# Designing an antibody Fv against cytidine deaminase

The target was a cytidine deaminase from the Terrabacteria group.

Target sequence: MLLDAARTAATHAYAPYSRFEVGAALSTPTGEVFTGCNVENASFGETICAERVAVTTMVAAGHRSIDAIAVVGSTDPCWPCGACRQVLAEFGCRRVIVDGPEGPMEMEFTDLLPHAFGGPA

Starting Fv, with heavy (H:) and light (L:) chains each numbered sequentially: VH: EVQLVESGPALVKPTQTLTLTCSFSGFSLSTDPIALSWIRQPPGKALEWLALITSVGDLEYITYSSSLKTRLTISKDTSKSQVVLTMTNMDPVDTATYYCARVRFLSRGKSIYFDLWGRGTLVTVSS VL: QPVLTQPPSASGTPGQRVTISCSGSSSNIGSYDVSWYQQVPGTAPKLLIYGNSKRPSGVPDRFSGSKSATSASLAISGLQSEDEADYYCAAWDSSDSDSTVFGGGTKLTVL

Predicted complex (target, then binder):
């Protein structure tokens, strides 16, 4: 369910530099869904990841807690990058869902988080 | 076979301006984007990055080495598949092999890397 | 100014495993992926590793890369005589102006 929303969001990605389209869909504890896709920039440091777009959309709509986030990219699995892990941690993300080679894969966020604060990725 | 080809003078006198051209040959770049860097290497020394130009359509982003930026100008001519670098006020310490390199970008991890290099052109700065 | 630090030299005998370190800062390796380049004397650099650990087509799997915090490592297993070359790490850096920074290079000698 979240993966399908993430796949749809990925089709809207602006990724002319990498040609690597990523979509994200998050759910709040109360069931609201917010989506995002990566938005690349010619100044590479200004690129915004799909997860961050979903999070900022959530916050702009008045929600501040994440239950789960699904992430889909051009290759499987597409786990959040280190910077996006820090953003997800700020809002209490509990679970991460990605496409795997043999179907959906899910991970507790704390299994990703041990490296978010100055730890290696 | 895909190639980038650097061209320019082999010898430049101190204080002169160096003009280098990077031409694409043996391949068809996608119509967009363009991303290319200049990198130099003094004889027996390390690689030194000089400049980047990226573009999609009419949008450009250009950045230079902070220590050299007052001396560098990079520009493109997409109709000729060329990028040009100029470097003013050349000095003997600027003697190096100058490379152009194709830049690739991956949003995941913000990965910026050079997947295709020209053969390089040696520029000697001498009286 | 940001500088990626590599050992100036490394050595090994055929069949051994050699590692080359690359140390940076939060503004480069801590924020951006690392790439590695092999340069055989008299030739242009060649991409060896990108995205910290990915190999382009044609690069043997005995070359591997990794990253931890602000440091990266290139490992070469089953060392061969043709691996004798200079090796450079690189990463984007956002501390002063947007730029790529290179390591100082490591000359690998195969004994």
């Amino acid at each position: 369910m979240l993966l399908d929303a993430a796949r749809t969001a990925a089709t809207h990605a602006y990724a002319p530099y990498s040609r690597f389209e990523v979509g994200a869909a998050l759910s709040t504890p109360t069931g609201e869904v917010f989506t995002g896709c990566n938005v690349e920039n010619a100044s590479f440091g200004e690129t915004i990841c799909a997860e961050r777009v979903a999070v900022t959309t959530m916050v702009a709509a008045g929600h501040r807690s994440i239950d789960a986030i699904a992430v889909v990219g051009s290759t499987d699995p597409c786990w959040p990058c280190g910077a996006c892990r820090q953003v997800l941690a700020e809002f209490g993300c509990r679970r991460v869902i990605v496409d795997g080679p043999e179907g959906p894969m899910e991970m507790e966020f704390t299994d990703l988080l041990p490296h978010a604060f100055g730890g290696p990725a | 076979e895909v190639q980038l080809v650097e061209s320019g003078p082999a010898l430049v006198k101190p204080t002169q301006t160096l003009t280098l051209t990077c031409s694409f040959s043996g391949f068809s770049l996608s119509t967009d984007p363009i991303a290319l860097s200049w990198i130099r290497q003094p004889p027996g020394k390390a690689l030194e990055w000089l400049a980047l130009i990226t573009s999609v359509g009419d949008l450009e982003y250009i950045t230079y080495s902070s220590s050299l930026k007052t001396r560098l100008t990079i520009s493109k001519d997409t109709s000729k598949s060329q990028v040009v670098l100029t470097m003013t006020n050349m000095d003997p310490v600027d003697t190096a092999t100058y490379y152009c390199a194709r830049v690739r970008f991956l949003s995941r991890g913000k990965s910026i890397y050079f997947d295709l290099w020209g053969r390089g052109t040696l520029v000697t700065v001498s009286s | 100014q940001p500088v990626l630090t590599q050992p100036p030299s490394a050595s090994g005998t055929p069949g051994q495993r050699v590692t080359i370190s690359c140390s940076g800062s939060s503004s480069n390796i801590g924020s951006y992926d690392v790439s590695w380049y092999q340069q055989v004397p008299g030739t242009a650099p060649k991409l060896l590793i990108y995205g910290n650990s990915k190999r382009p087509s044609g690069v043997p799997d005995r070359f591997s890369g990794s990253k931890s915090a602000t440091s990266a490592s290139l490992a070469i297993s089953g060392l061969q005589s043709e691996d004798e070359a200079d090796y450079y790490c690189a990463a984007w850096d956002s501390s002063d102006s947007d730029s790529t920074v290179f390591g100082g290079g490591t000359k690998l000698t195969v004994l």

Every structure and every change in binding described here came from computation, not from measurement.

## The heavy chain around the target's Tyr17 and Phe44

In the first step, the form of the binder carrying H:Y61I and H:F105W was predicted to grip the target far less tightly than the starting design. H:Tyr61 in CDR-H2 had rested against the target's Ala42 and Ser43, while H:Phe105 in CDR-H3 lay among Tyr17, Glu40, Phe44 and Thr47 (residues without a prefix are the target's). The variant could not be placed reliably. Isoleucine may have lacked the reach of a ring, or tryptophan may have been too bulky. The starting design remained the incumbent, the best so far.

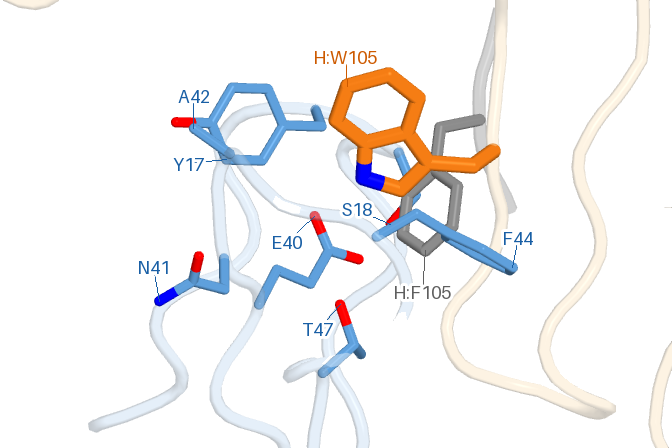
H:F105W near the target's Tyr17, Glu40, Phe44 and Thr47, with the old side chain in gray, the new one in orange and target residues in blue. The close-ups each come from a single predicted structure, whose polar contacts are dashed; a bond that most other predictions lack is treated as absent in the text.

The variant with H:Y61H and H:L106Y showed a large predicted loss in affinity. Histidine put a smaller, more polar ring at the position facing Ala42 and Ser43, and tyrosine enlarged a CDR-H3 residue that had only grazed Ser18. Again no trustworthy binding geometry emerged, so neither substitution could be singled out, and both were dropped.

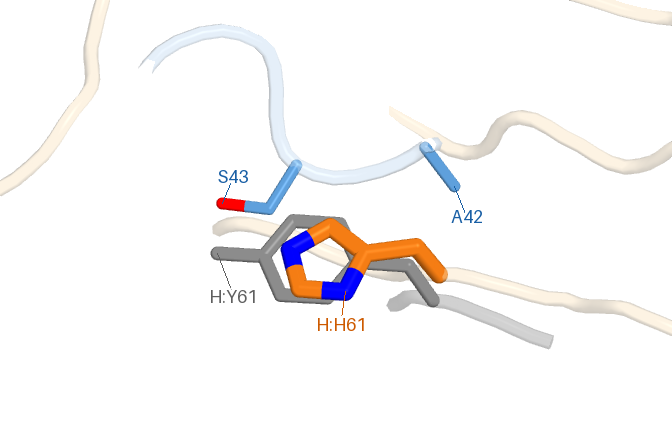
H:Y61H beside the target's Ala42 and Ser43.

Predicted binding under H:A35L and H:V103I was improved. H:Ala35 in CDR-H1 had made no lasting contact, whereas leucine reached Tyr17. In CDR-H3, isoleucine kept valine's contact with Phe44. Nearby, L:Trp92 met Phe44, and L:Tyr32 and H:Lys110 settled against Gly45, although H:Thr54 lost its hold on Phe44 and the Ala42 backbone. Larger aliphatic side chains plausibly filled space beside the target's aromatic rings. The pair shared the credit and entered the incumbent together.

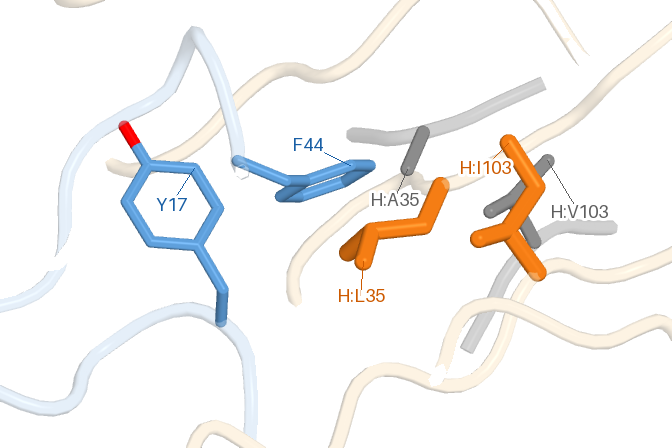
H:A35L and H:V103I with the target's Tyr17 and Phe44.

## CDR-H3 and the light chain near the target's Gly45

Next came H:G109D, which was predicted to help binding. The CDR-H3 glycine had brushed Cys81, and the aspartate made no stable contact at all. H:Ser107 traded a hydrogen bond to Asn38 for one to Glu40, while H:Lys110 lost its packing against Gly45 and a bond to the Thr47 backbone. These contacts did not explain the gain, though replacing glycine may have restrained the loop. H:Asp109 was carried forward.

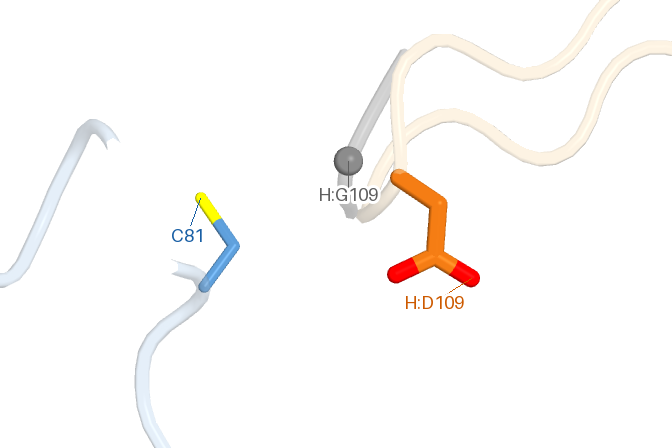
H:G109D near the target's Cys81.

The H:K110F variant's engagement with the target was expected to fade. Lysine had donated a hydrogen bond to the Gly45 backbone, and phenylalanine could only lie against that residue. H:Thr54 recovered its contacts with Ala42 and Phe44, but L:Tyr32 left Gly45 and L:Asp98 stopped nestling against Ser43. In these surroundings, the ring apparently did not repay what was given up. The incumbent kept its lysine.

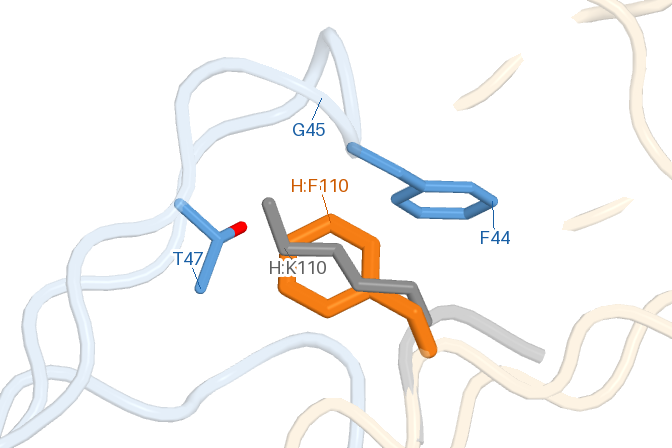
H:K110F with the target's Phe44, Gly45 and Thr47.

With H:F105V and H:K110E, the binder was modelled to hold the target much more weakly. Valine touched Tyr17, Ser18 and Phe44 but fell short of Glu40 and Thr47. Glutamate could not donate lysine's hydrogen bond and only skimmed Cys81 and Ala83. H:Ser107 also let go of Glu40, and H:Arg108 of Phe20. The smaller side chain, the reversed charge or both may have unsettled CDR-H3, and neither was kept.

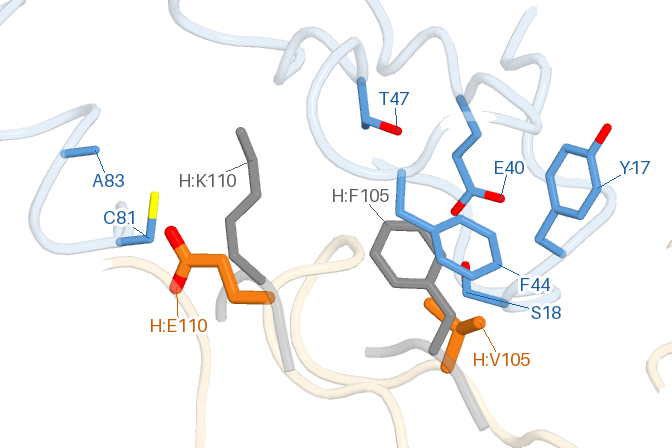
H:F105V and H:K110E with the target's Tyr17, Ser18, Glu40, Phe44, Thr47, Cys81 and Ala83.

Pairing H:K110F with L:S53N gave a computed loss in affinity. The phenylalanine lay against Phe44 and Gly45, again at the expense of the backbone hydrogen bond. Neither serine nor asparagine at the CDR-L2 position held a contact with the target. L:Tyr32 lost Gly45, L:Trp92 lost Phe44 and H:Phe105 lost Tyr17, suggesting that the ring fitted at its neighbors' expense. The incumbent stood.

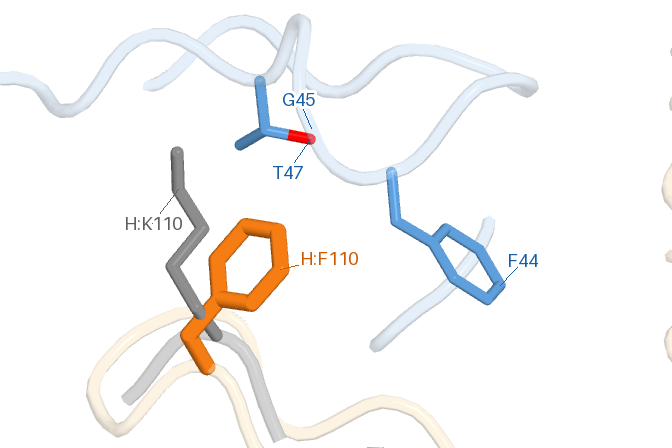
H:K110F, from the variant that also carried L:S53N, with the target's Phe44, Gly45 and Thr47.

Under H:K110F together with L:D33S, binding was predicted to improve. This time the ring covered Gly45 and Thr47, while L:Tyr32 and L:Trp92 kept their contacts. H:Phe105 gained Ser18, and H:Ser107 loosened from Glu40.

Position L:33 in CDR-L1 made no steady contact with the target as either aspartate or serine, yet it was the only difference from the weaker H:K110F single variant. Its effect was therefore probably indirect: an aspartate that suited a lysine may have been a poor neighbor for a nonpolar ring. L:D33S was never tested alone, and both substitutions joined the incumbent.

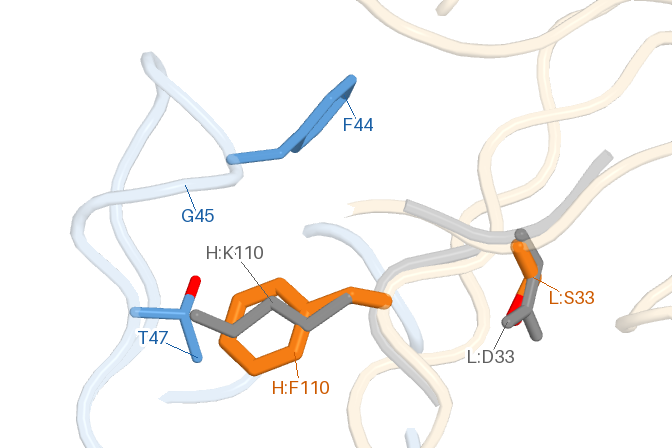
H:K110F and L:D33S, with the target's Phe44, Gly45 and Thr47.

## The target's Glu51 pocket and the surrounding loops

The H:R108W variant's engagement with the target was expected to fall sharply. This CDR-H3 arginine had run past Phe20, Val22 and Cys78, forming a salt bridge with Glu51 and a hydrogen bond to the Trp79 backbone. Tryptophan retained only Phe20. H:Ser107 picked up bonds to Asn38 and Glu40, but H:Phe105 lost Tyr17 and Ser18. The pocket seemed to need a long, slender side chain with a positive tip, and arginine stayed.

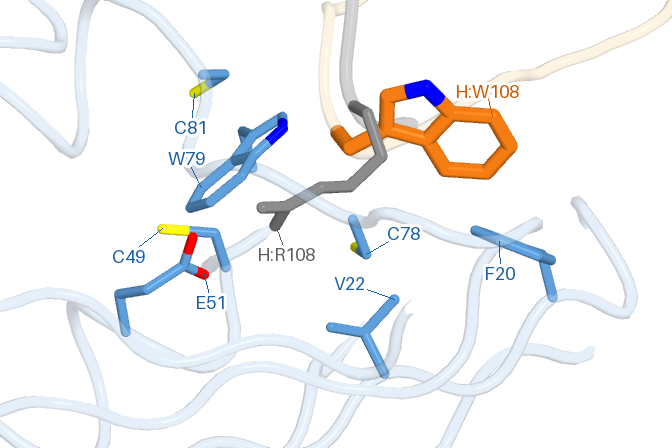
H:R108W with the target's Phe20, Val22, Glu51, Cys78 and Trp79.

The form bearing H:Y61E and L:Y32P had a far weaker predicted grip. Glutamate still touched Ala42 and Ser43, but proline in CDR-L1 gave up tyrosine's contact with Gly45. H:Ile103 and L:Trp92 both came away from Phe44, and H:Phe110 from Thr47. Proline may have distorted its loop, or glutamate may have been a poor stand-in for a ring. Both were discarded.

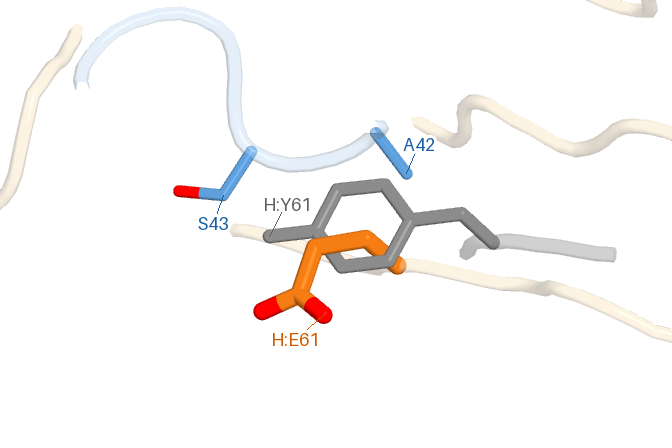
H:Y61E beside the target's Ala42 and Ser43.

The variant combining H:F105L and L:S53H came out with lower computed affinity. Like valine before it, leucine touched Tyr17, Ser18 and Phe44 but missed Glu40 and Thr47. Histidine lost the serine's faint contact with Pro120, and H:Phe110 lifted off Gly45 and Thr47. An aliphatic side chain seemed unable to span the same surface as phenylalanine, although the histidine may also have contributed. The incumbent was unchanged.

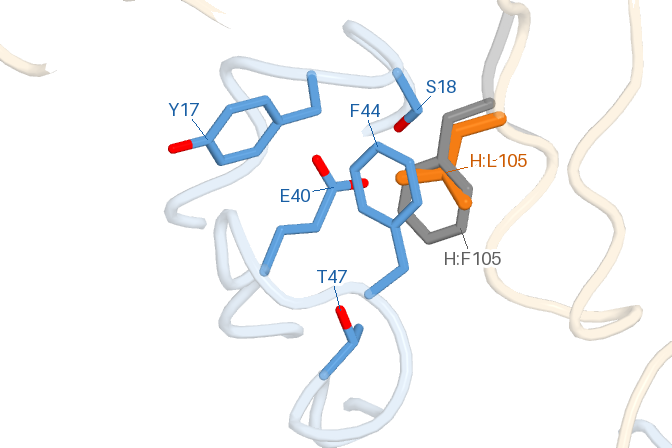
H:F105L with the target's Tyr17, Ser18, Glu40, Phe44 and Thr47.

Modelled binding under H:F105H and L:D98Y was severely impaired. Histidine brought a polar ring into the site lined by Tyr17 and Phe44, while tyrosine replaced the compact CDR-L3 aspartate that had hydrogen-bonded to Ser43. Either change could have been disruptive, but the predicted complex was too uncertain to reveal new contacts. Neither went forward.

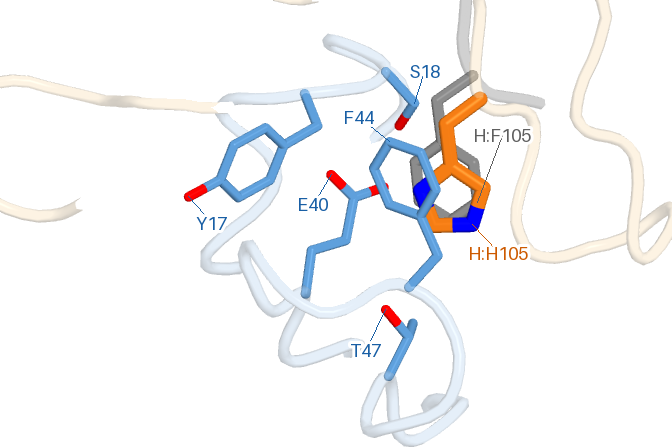
H:F105H with the target's Tyr17, Ser18, Glu40, Phe44 and Thr47.

Then came H:Y61K with H:R108L, predicted to hurt binding badly. Lysine kept Ala42 but lost Ser43. Leucine touched Phe20 and Cys78, without arginine's contact with Val22 or its bonds to Glu51 and Trp79. H:Leu106 moved onto Phe20, while H:Phe105 and H:Phe110 each shed contacts. Given the tryptophan result, leaving Glu51 without a partner was a likely contributor, and the pair was set aside.

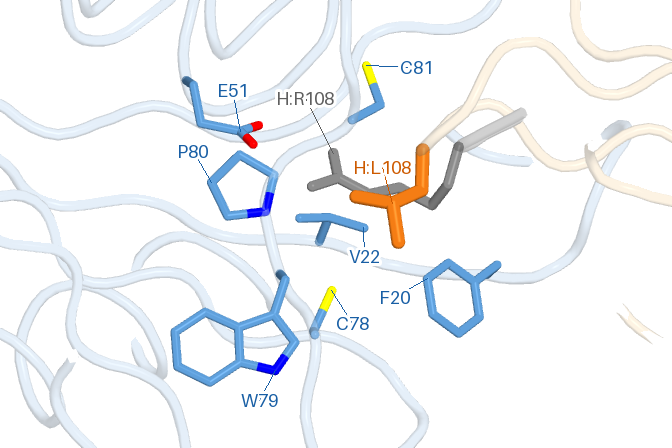
H:R108L with the target's Phe20, Val22, Glu51, Cys78 and Trp79.

For the variant with H:D32L and L:D98N, engagement was expected to drop steeply. H:Asp32 in CDR-H1 had formed a salt bridge with Arg19, which leucine merely grazed. Asparagine preserved the hydrogen bond to Ser43 but not the close packing, and H:Phe110 lost Gly45 and Thr47. The broken salt bridge was an obvious suspect, though two negative charges had gone at once. The incumbent retained both aspartates.

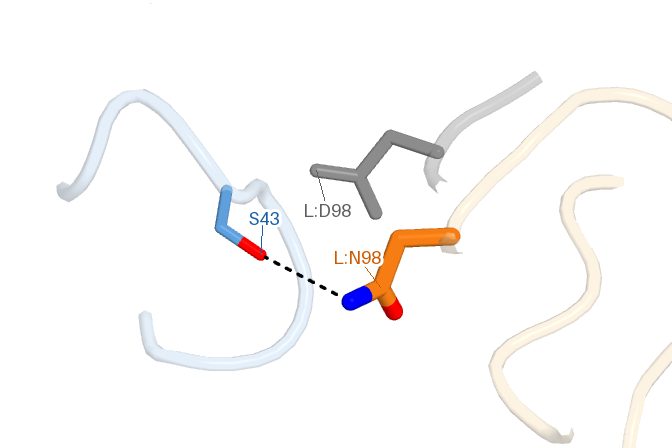
L:D98N beside the target's Ser43.

The binder carrying H:S107T and H:R108Q was predicted to grip much less tightly. Its contacts looked respectable: threonine bonded to Asn38 and Glu40 and leaned on Thr47, all of which serine had touched only lightly. Glutamine kept Val22 and Cys78 and hydrogen-bonded to Glu51 and the Trp79 backbone. However, it lost Phe20 and the salt bridge, and H:Phe105 left Tyr17 and Ser18. Neutral hydrogen bonds may have been no substitute for the charge pair, though threonine's role was not isolated. Neither substitution was adopted.

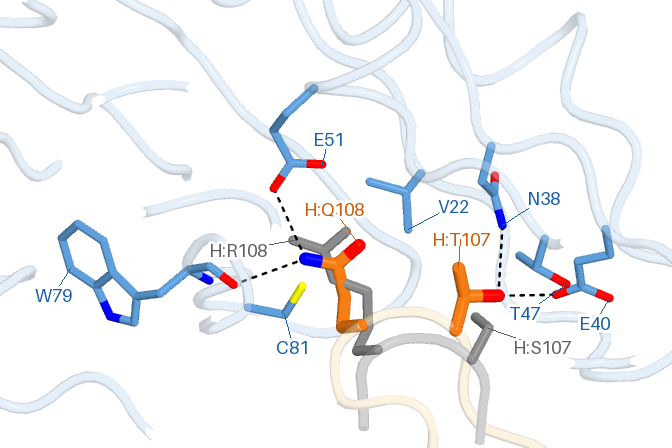
H:S107T and H:R108Q with the target's Val22, Asn38, Glu40, Thr47, Glu51 and Trp79.

On its own, H:Y61R brought a predicted loss in affinity. Arginine touched Ala42 and Ser43 just as tyrosine had, and the only contact lost was between H:Phe105 and Ser18, so the contacts explained little. A broad, preformed ring may suit this stretch of the target better than the alternatives tried. Tyrosine stayed.

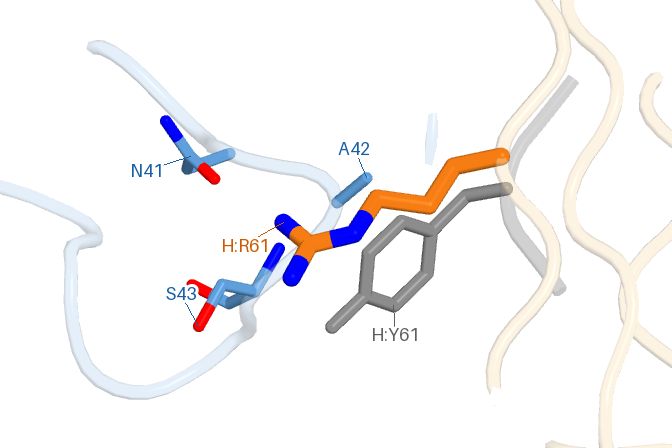
H:Y61R with the target's Asn41, Ala42 and Ser43.

## The interface as a whole

The best design carried H:A35L, H:V103I, H:G109D, H:K110F and L:D33S. It was predicted to bind far better than the starting Fv, with a confidently modelled interface.

Final sequence: VH: EVQLVESGPALVKPTQTLTLTCSFSGFSLSTDPILLSWIRQPPGKALEWLALITSVGDLEYITYSSSLKTRLTISKDTSKSQVVLTMTNMDPVDTATYYCARIRFLSRDFSIYFDLWGRGTLVTVSS VL: QPVLTQPPSASGTPGQRVTISCSGSSSNIGSYSVSWYQQVPGTAPKLLIYGNSKRPSGVPDRFSGSKSATSASLAISGLQSEDEADYYCAAWDSSDSDSTVFGGGTKLTVL

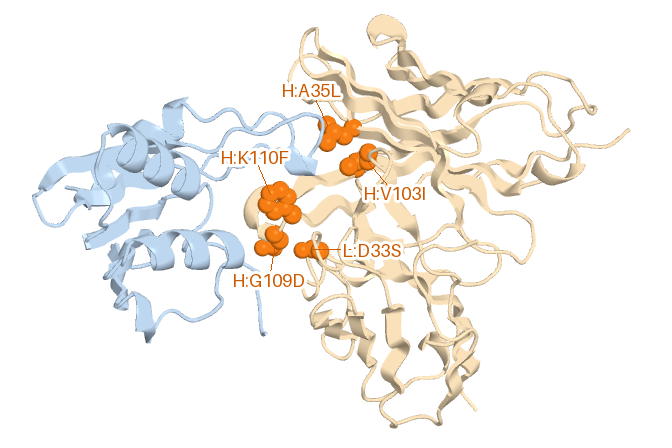
The final complex, with the target in pale blue, the binder in pale orange and the side chains that differ from the start as orange spheres.

The predictions favored nonpolar cover for the target's Tyr17 and Phe44. H:Phe105 spanned both, with H:Leu35 and H:Val56 at Tyr17, and H:Ile103, H:Ile112 and L:Trp92 at Phe44. They also favored arginine at H:108 to reach Glu51, aspartate at H:32 opposite Arg19, and H:Tyr61 and L:Asp98 around Ser43. Gly45 accepted the rings of L:Tyr32 and H:Phe110, but the latter paid off only alongside L:Ser33. Aspartate was preferred to glycine at H:109 despite making no steady contact.

The changes to avoid, by these predictions, were removing the positive charge at H:108, replacing the rings at H:61 or H:105, and stripping the aspartates at H:32 and L:98. Much of that evidence came from paired substitutions, with only H:R108W and H:Y61R isolating a loss at these positions.